The target is an RCK N-terminal domain-containing protein from Chloroflexota.

Target sequence: MYIIISGMNNITINLAKKFISDGNEITFIGLDKNKAEEIEKDIGFVTVLGNSYNKSTLIEAGIERANFFVASNMEDEINFLSIKLAKHLNNEIISICLVNKISNKKNFSGEDFDFALEYDEIISDTLNSFIANKFDQLIYTNTDNHTEIRVISVGNDSNLIGKTLNDIDLSKESEVIAIISSSGSISHNLSNTLNPLDKIIIQSTIIYKNNE

Starting minibinder sequence: GPRTRRKLQRLARQLLDELRATTDQDERLAITLKYRRKFFRVLNAADNNDPDLPADIQYSNEVVSAAVEAVANPPGGVLYRRGERRVERLANQ

A model of the two together, with the target as the first chain:
């Protein structure tokens, strides 16, 4: 795969390092000559100096043969224009945009924007999910049979320490599958006492009101 | 709504006038970026519950796509003015 990345920053450099191990080709586009030299000499990627919403710059980078175009500049307007031009020059290209401001996300709509990822929203949602679900996490949902798999973590100061699964009031239609210890040992013996840092794997049936 | 659409149409006419005033590629790229910024500001100020907002976003995206075409085509080619003619049609809707 050939990937063109507009924006020379730590996020996209780290992404490119992962793609190189899979045999992909990478070219960066940007305006900062010193950053381009750093990327070329110290890290080993190809760079093209110029504006990614300029045709000659995209042609020099090889846009016509590229499979993916990543727009990751700090200004959403530049990312928008760059993707529009990339699609104009290669309508088969898959476009990925990092959207910096949530207020701009609604503008990254339509067929030219295959993936638009809003930065602050993803980070905020991930942090909120961690805080809200620190000790009870949904890890799998099967919509065909209406089941969920959850992990309950036994904290270091949990009132679950020393109890057995018979002592825990599980919700109706929930079943404990296994307990994973902090050492990684897996037990299906539900009579054992719970220890700090144990993880309890639970399968639950999702109940849909008035649809049964 | 009608107020948002009229602002976008006014910006499209201004964009057209500025693009027509120069054949310098660096200036045309700067003009295109300037108006992409102006369109975002108008759309971000609009009421998110306005039922016309999706259509206004689509209109703005079409004007900007036409501007991108205009700056992608070199002077002297048969397609050089095509993007500008698209901007003009959209501005006069």
């Amino acid at each position: 795969m050939y990937i063109i990345i507009s924006g020379m920053n730590n996020i996209t450099i780290n992404l490119a390092k992962k793609f190189i191990s899979d045999g992909n080709e990478i070219t960066f586009i940007g305006l900062d000559k010193n950053k381009a030299e750093e990327i070329e000499k110290d890290i080993g990627f190809v760079t093209v100096l110029g504006n990614s919403y300029n045709k000659s710059t995209l042609i020099e980078a090889g846009i016509e043969r590229a499979n993916f175009f990543v727009a990751s500049n700090m200004e959403d307007e530049i990312n928008f224009l760059s993707i529009k031009l990339a699609k104009h020059l290669n309508n088969e290209i898959i476009s990925i945009c990092l959207v910096n401001k949530i207020s701009n996300k609604k503008n990254f709509s339509g067929e030219d924007f295959d993936f638009a990822l809003e930065y602050d929203e993803i980070i905020s949602d991930t942090l909120n999910s961690f805080i809200a679900n620190k000790f009870d996490q949904l890890i799998y949902t099967n919509t065909d049979n209406h089941t969920e798999i959850r992990v309950i973590s036994v904290g270091n100061d949990s009132n679950l320490i020393g109890k057995t699964l018979n002592d825990i009031d599980l919700s109706k239609e929930s079943e404990v599958i296994a307990i994973i210890s902090s050492s990684g040992s897996i037990s299906h013996n539900l009579s054992n006492t719970l220890n700090p840092l144990d993880k309890i794997i639970i399968q639950s049936t999702i109940i849909y009101k008035n649809n049964e | 709504g009608p107020r948002t659409r009229r602002k976008l149409q006014r910006l499209a006419r201004q964009l057209l006038d500025e693009l027509r005033a120069t054949t310098d590629q660096d200036e045309r790229l700067a003009i295109t970026l300037k108006y992409r910024r102006k369109f975002f500001r108008v759309l971000n100020a609009a009421d998110n519950n306005d039922p016309d907002l999706p259509a206004d976003i689509q209109y703005s995206n079409e004007v900007v796509s036409a501007a991108v075409e205009a700056v992608a085509n070199p002077p002297g080619g048969v397609l050089y003015r095509r993007g500008e003619r698209r901007v003009e049609r959209l501005a006069n809707q």

All structures and binding effects described here are computed predictions, and none has been measured.

## Design 1: N61H

Binder N61, in helix 3, rests against target F80 and hydrogen-bonds to the backbone of target N107. What happens when histidine takes its place?

Result: N61H is a far poorer predicted binder than the starting design, which remains the running best. The binder can no longer be placed reliably on the target. The rigid ring may fit badly here, but there are no dependable contacts to confirm that.

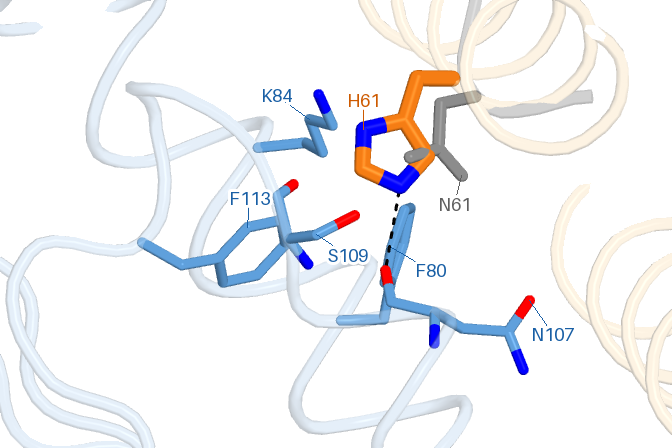
N61H, with the old side chain in gray, the new one in orange and target F80, K84, N107, S109 and F113 in blue. Here and below, any dashes link polar atoms that lie close in one sampled model; the text follows the consensus of the predictions, so the two can differ.

## Design 2: R37K

In helix 2, binder R37 forms a salt bridge with target E75 and lies against target E77. How does lysine compare?

Result: Predicted binding is about the same with R37K, and the running best stays. K37 makes both contacts, although the backbone of binder A72 loses its hydrogen bond to target K55. Either long, positive side chain seems to suit this acidic patch.

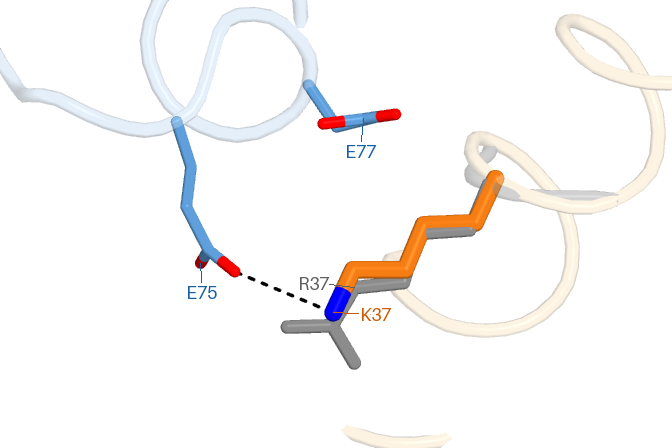
R37K beside target E75 and E77.

## Design 3: N44A

Binder N44, in helix 2, touches target S103 and hydrogen-bonds to target N104 and K106. What does shortening it to alanine do?

Result: N44A makes a much poorer predicted binder and is dropped. A44 only grazes target K84, and binder L33 loses touch with target I78. The new neighbor suggests that the binder has shifted, so the missing hydrogen bonds alone may not explain the decline.

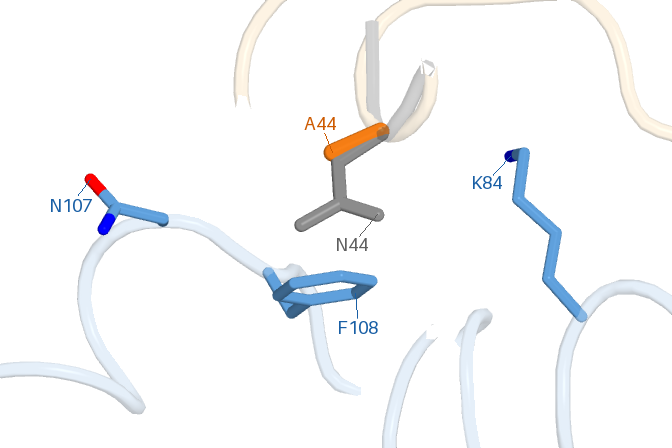
N44A near target K84, N107 and F108, with the old binder overlaid on the new pose.

## Design 4: V64F

Binder V64 sits in helix 3, against target F80. How does the design fare with a larger, aromatic phenylalanine there?

Result: V64F is a better predicted binder and becomes the running best. F64 lies against target L81. Binder N61 trades its hydrogen bond to the target N107 backbone for one to target K84, while binder A72 now touches target K55 without a hydrogen bond. The ring probably covers the hydrophobic surface around target F80 and L81 more fully than valine can.

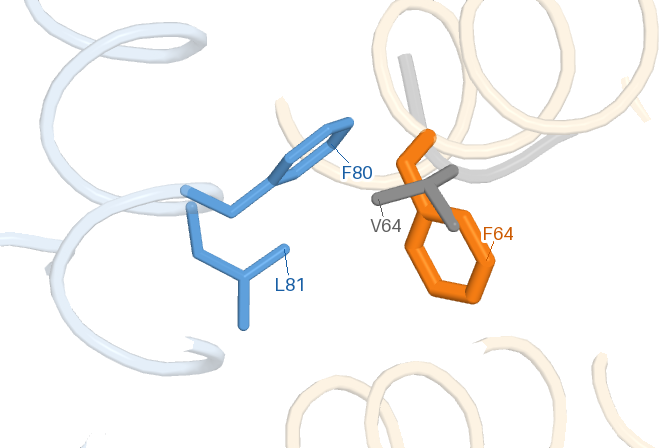
V64F with target F80 and L81.

## Design 5: F40N

Binder F40, in helix 2, sits among target D76, E77, F80, N104, N107 and F108. What follows from placing a polar asparagine in these partly polar, partly aromatic surroundings?

Result: A far poorer predicted binder emerges, so F40N is not kept. The binder adopts a different pose, with N40 hydrogen-bonding to target Y53. The phenylalanine ring likely anchors the original arrangement by filling a space that asparagine is too small and polar to fill.

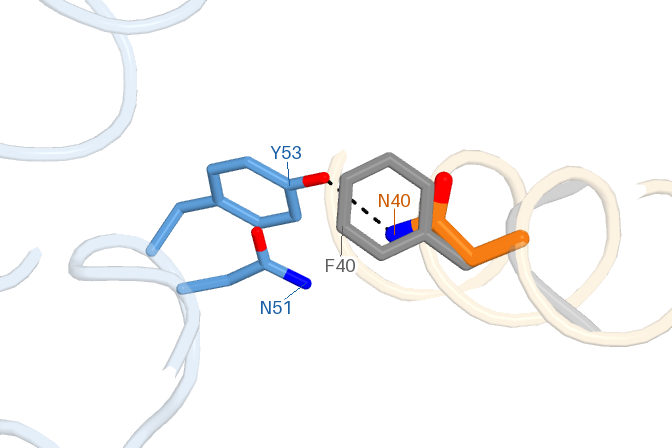
F40N near target N51 and Y53, with the old binder superimposed on the new pose.

## Design 6: R37L

Binder R37 still pairs with target E75 and leans on target E77. What is the effect of leucine, which is uncharged and favors helices?

Result: With R37L, the design is a poorer predicted binder than the running best, so arginine stays. L37 still touches target E77, but the salt bridge is gone. Binder N44 gains a hydrogen bond to target S103, and binder N61 regains its bond to the target N107 backbone. These apparently do not make up for the lost charge pairing.

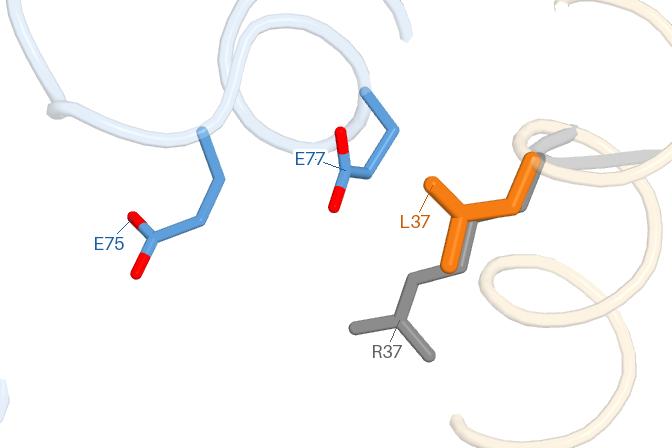
R37L next to target E75 and E77.

## Design 7: R36I

Binder R36, in helix 2, lies across target E77, F80 and L81. How does a branched, nonpolar isoleucine do in its place?

Result: R36I gives a better predicted binder and joins V64F in the running best. I36 touches the same target residues. Arginine had no salt bridge here, so a compact hydrocarbon plausibly suits target F80 and L81 while avoiding the cost of burying a charge.

The neighbors adjust too. Binder F64 moves from target L81 to F80, binder S65 gains a hydrogen bond to target D112, and the backbone of binder N61 gains one to target K84. Binder L29 and T32 lose contact with target N54 and L81, respectively.

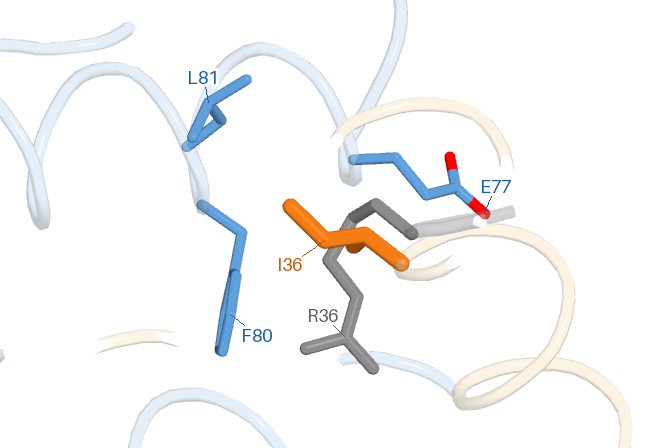
R36I with target E77, F80 and L81.

## Design 8: D26N

Binder D26, in helix 2, only brushes target N54. Does swapping its acid for the neutral amide of asparagine matter?

Result: D26N is neither a better nor a poorer predicted binder, and it is not carried forward. N26 makes the same glancing contact, which suggests that this position is too peripheral for its charge to count for much.

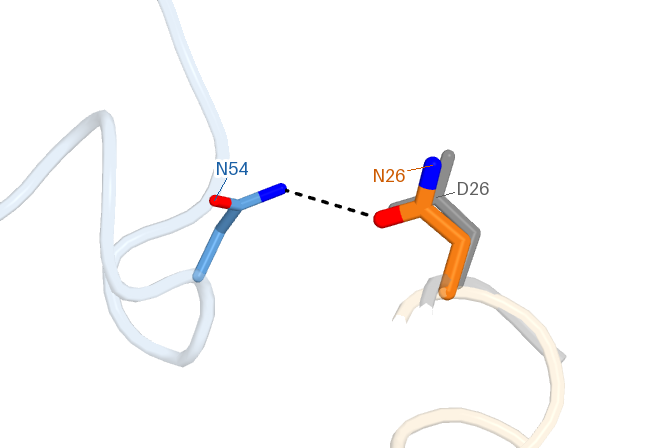
D26N near target N54.

## Design 9: L33T

Binder L33, in helix 2, nestles against target Y53, E77 and I78. What changes with threonine, which is shorter and carries a hydroxyl group?

Result: The running best stands, because L33T is a poorer predicted binder. T33 scarcely reaches target E77, I78 and L81. Binder R37 gains a salt bridge to target E77, and binder L43 picks up contacts with target K106 and N107, while binder N44 loses its hydrogen bond to K106. Leucine's nonpolar reach toward target Y53 and I78 is probably what threonine lacks.

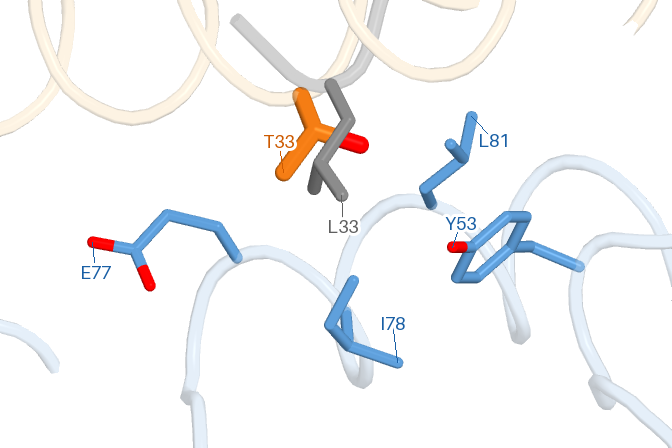
L33T with target Y53, E77, I78 and L81.

## Design 10: I36G

Binder I36 contacts target E77, F80 and L81. What if the replacement is glycine, which has no side chain?

Result: I36G yields a poorer predicted binder, and isoleucine is retained. G36 makes only faint contact with target E77. Binder L29, T32 and N61 gain contacts, but binder V68 and N73 let go of target H88, and binder A72 loses a hydrogen bond to target K55. Glycine likely leaves the hydrophobic patch underfilled, and its flexibility may also weaken the helix.

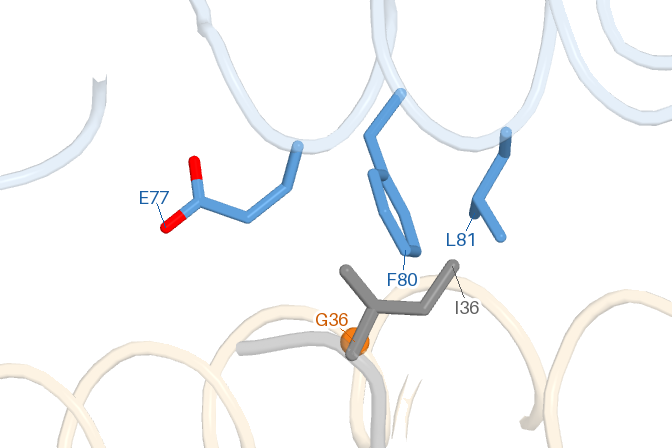
I36G beside target E77, F80 and L81.

## Design 11: N44G

In the running best, binder N44 meets target S103 and hydrogen-bonds to target N104 and K106. How does glycine fare at this position?

Result: N44G is about as good a predicted binder as the running best, which stays unchanged. G44 just skims target S103 and K106, but binder N48 and the backbone of binder L43 now hydrogen-bond to K106, perhaps compensating. Asparagine thus appears dispensable here. Alanine fared much worse, but that was before V64F and R36I, so the difference could come from the residue or from its surroundings.

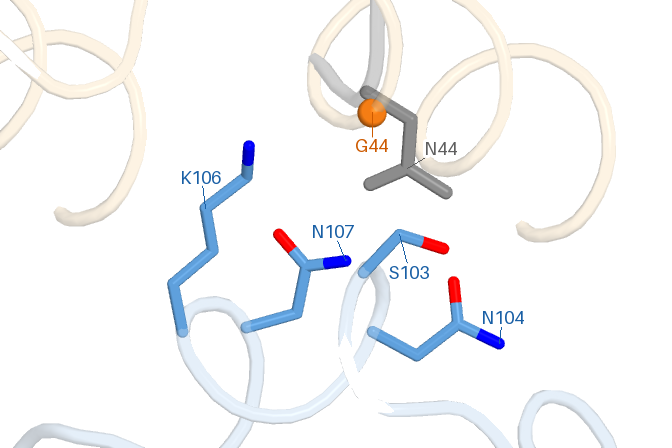
N44G with target S103, N104, K106 and N107.

## Design 12: L43F

Binder L43, in helix 2, makes only light contact with target K106 and N107. What does the extra bulk of phenylalanine bring?

Result: Predicted binding hardly moves, and L43F is left out. The ring also stays at the fringe of those residues. Binder I57 gains contact with target N107, while binder N44 loses its hold on target S103 and K106. This polar edge seems to offer little to a larger hydrophobic group.

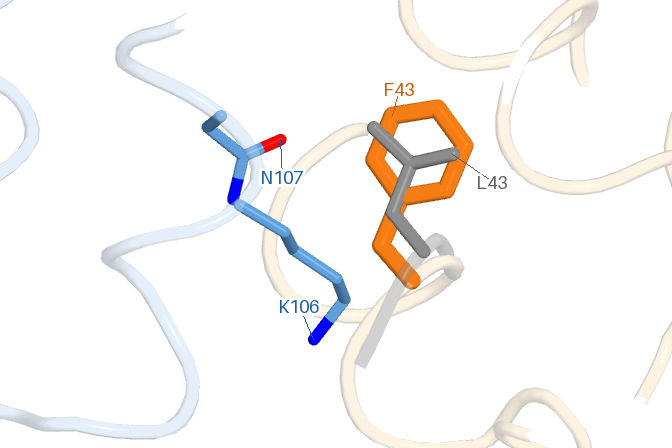
L43F near target K106 and N107.

## Design 13: S65N

Binder S65, in helix 3, hydrogen-bonds to target K84 and D112. How does asparagine, a longer polar residue, compare?

Result: S65N is a comparable predicted binder, and the running best keeps serine. N65 bonds to target K84 but not D112, and the backbone of binder N61 loses its bond to K84. The lost bonds may contribute little, as often happens where water can substitute for them.

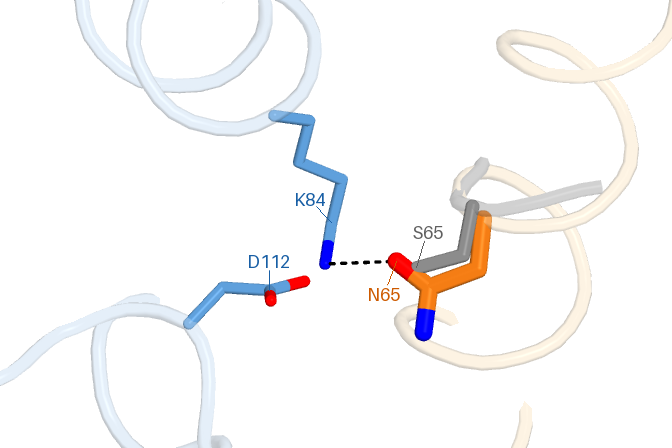
S65N with target K84 and D112.

## Design 14: E69Y

Binder E69, in helix 3, rests on target H88. What comes of offering that histidine an aromatic tyrosine instead?

Result: E69Y leaves predicted binding essentially level and is not adopted. Y69 also rests on target H88, and binder T32 regains contact with target L81. Since an acid and an aromatic ring do about equally well, this contact appears undemanding in its chemistry.

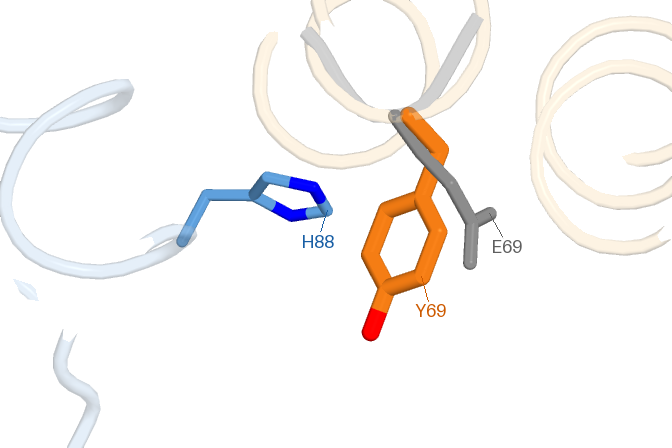
E69Y beside target H88.

## Design 15: I36F

Binder I36 sits against target E77, F80 and L81. What happens when it grows into phenylalanine?

Result: This replacement produces a far poorer predicted binder, so I36F is discarded. F36 touches target F80 and L81 but no longer E77. Binder L29 regains target N54, yet hydrogen bonds disappear between the binder N61 backbone and target K84, binder S65 and target D112, and binder N73 and target H88. The ring may be the wrong shape for this space, disturbing the way helix 3 sits.

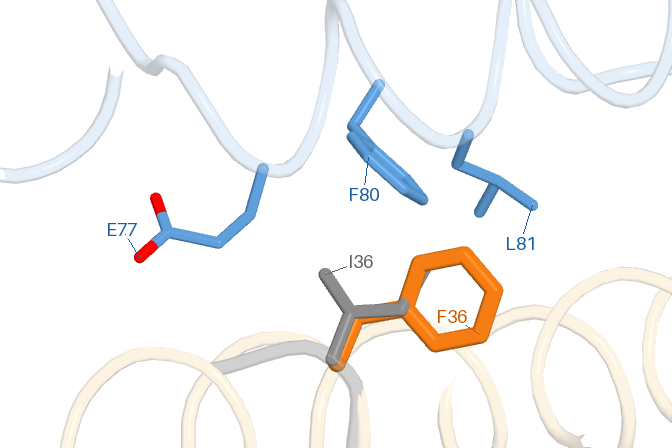
I36F with target E77, F80 and L81.

## Design 16: P74Q

Binder P74 lies in a loop and has no lasting contact with the target. Does a more flexible glutamine make a difference?

Result: The design with P74Q is a similar predicted binder, and proline stays. Q74 finds no consistent partner on the target either, which probably explains why so little changes.

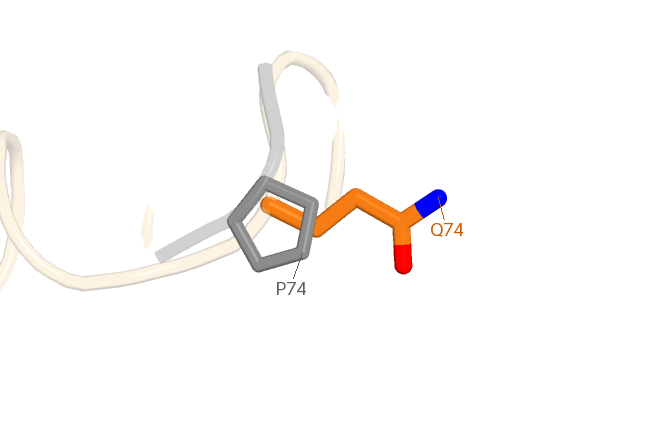
P74Q, with no target residue near enough to be drawn.

## Design 17: N61Q

Binder N61 now hydrogen-bonds to target K84 through both its side chain and its backbone. What is the effect of glutamine, the same amide on a longer arm?

Result: N61Q roughly matches the running best as a predicted binder and is not taken up. Q61 keeps those bonds, touches target F80 and F113, and hydrogen-bonds to the backbones of target N107 and S109. The added contacts bring no clear predicted gain, perhaps because ordering a longer side chain has a cost. An amide may fit here more easily than histidine, though histidine was tried only in the starting design.

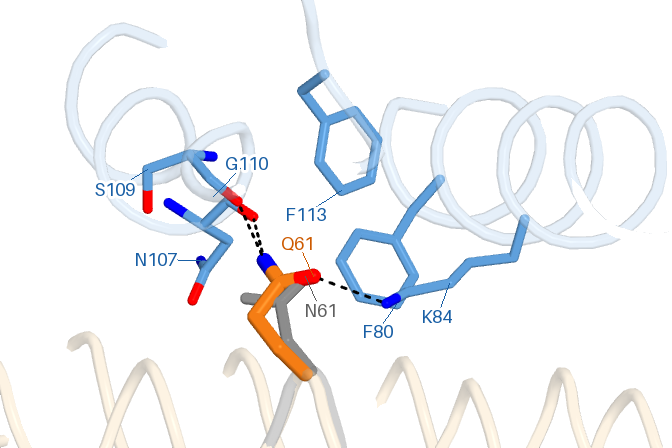
N61Q with target F80, K84, N107, S109, G110 and F113.

## The overall best

Design 7, carrying V64F and R36I, is the overall best. It is a far better predicted binder than the starting design, and its interface is modelled with confidence.

Final sequence: GPRTRRKLQRLARQLLDELRATTDQDERLAITLKYIRKFFRVLNAADNNDPDLPADIQYSNEVFSAAVEAVANPPGGVLYRRGERRVERLANQ

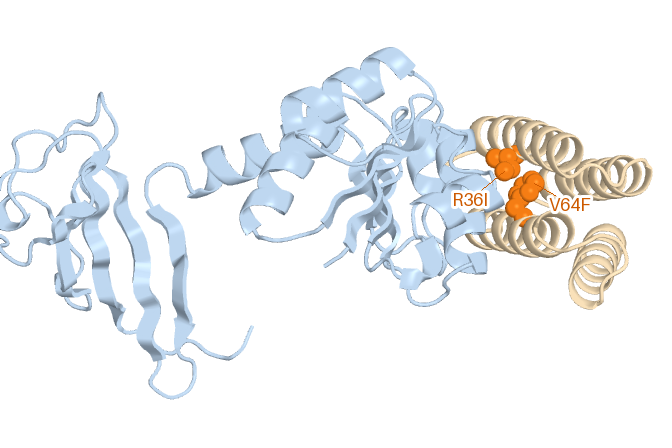
The whole final complex, with the target in pale blue, the binder in pale orange and the side chains changed by R36I and V64F as orange spheres.

## What this target wants from a binder

The predictions favor a well-fitted hydrophobic center on binder helices 2 and 3. Binder F40 fills the site between target F80, F108 and their polar neighbors, while binder L33 reaches target Y53 and I78. The smaller polar residues tried at these positions weaken predicted binding. Over target F80 and L81, shape seems to matter as much as hydrophobicity: binder position 64 does better with phenylalanine than valine, whereas position 36 prefers isoleucine to arginine, glycine or phenylalanine.

Beside this center, the predictions favor a positive charge at binder position 37, either arginine or lysine, to pair with target E75. An amide suits binder position 61, near target K84. Binder N44 is a reasonable residue to retain near target N104 and K106, since glycine gains nothing and alanine is costly in the starting design.

Binder positions 26, 43, 65, 69 and 74 tolerate the replacements tried without a predicted gain. The predictions chiefly argue against emptying the hydrophobic center, putting phenylalanine at binder position 36 or histidine at 61, and removing the charge at 37.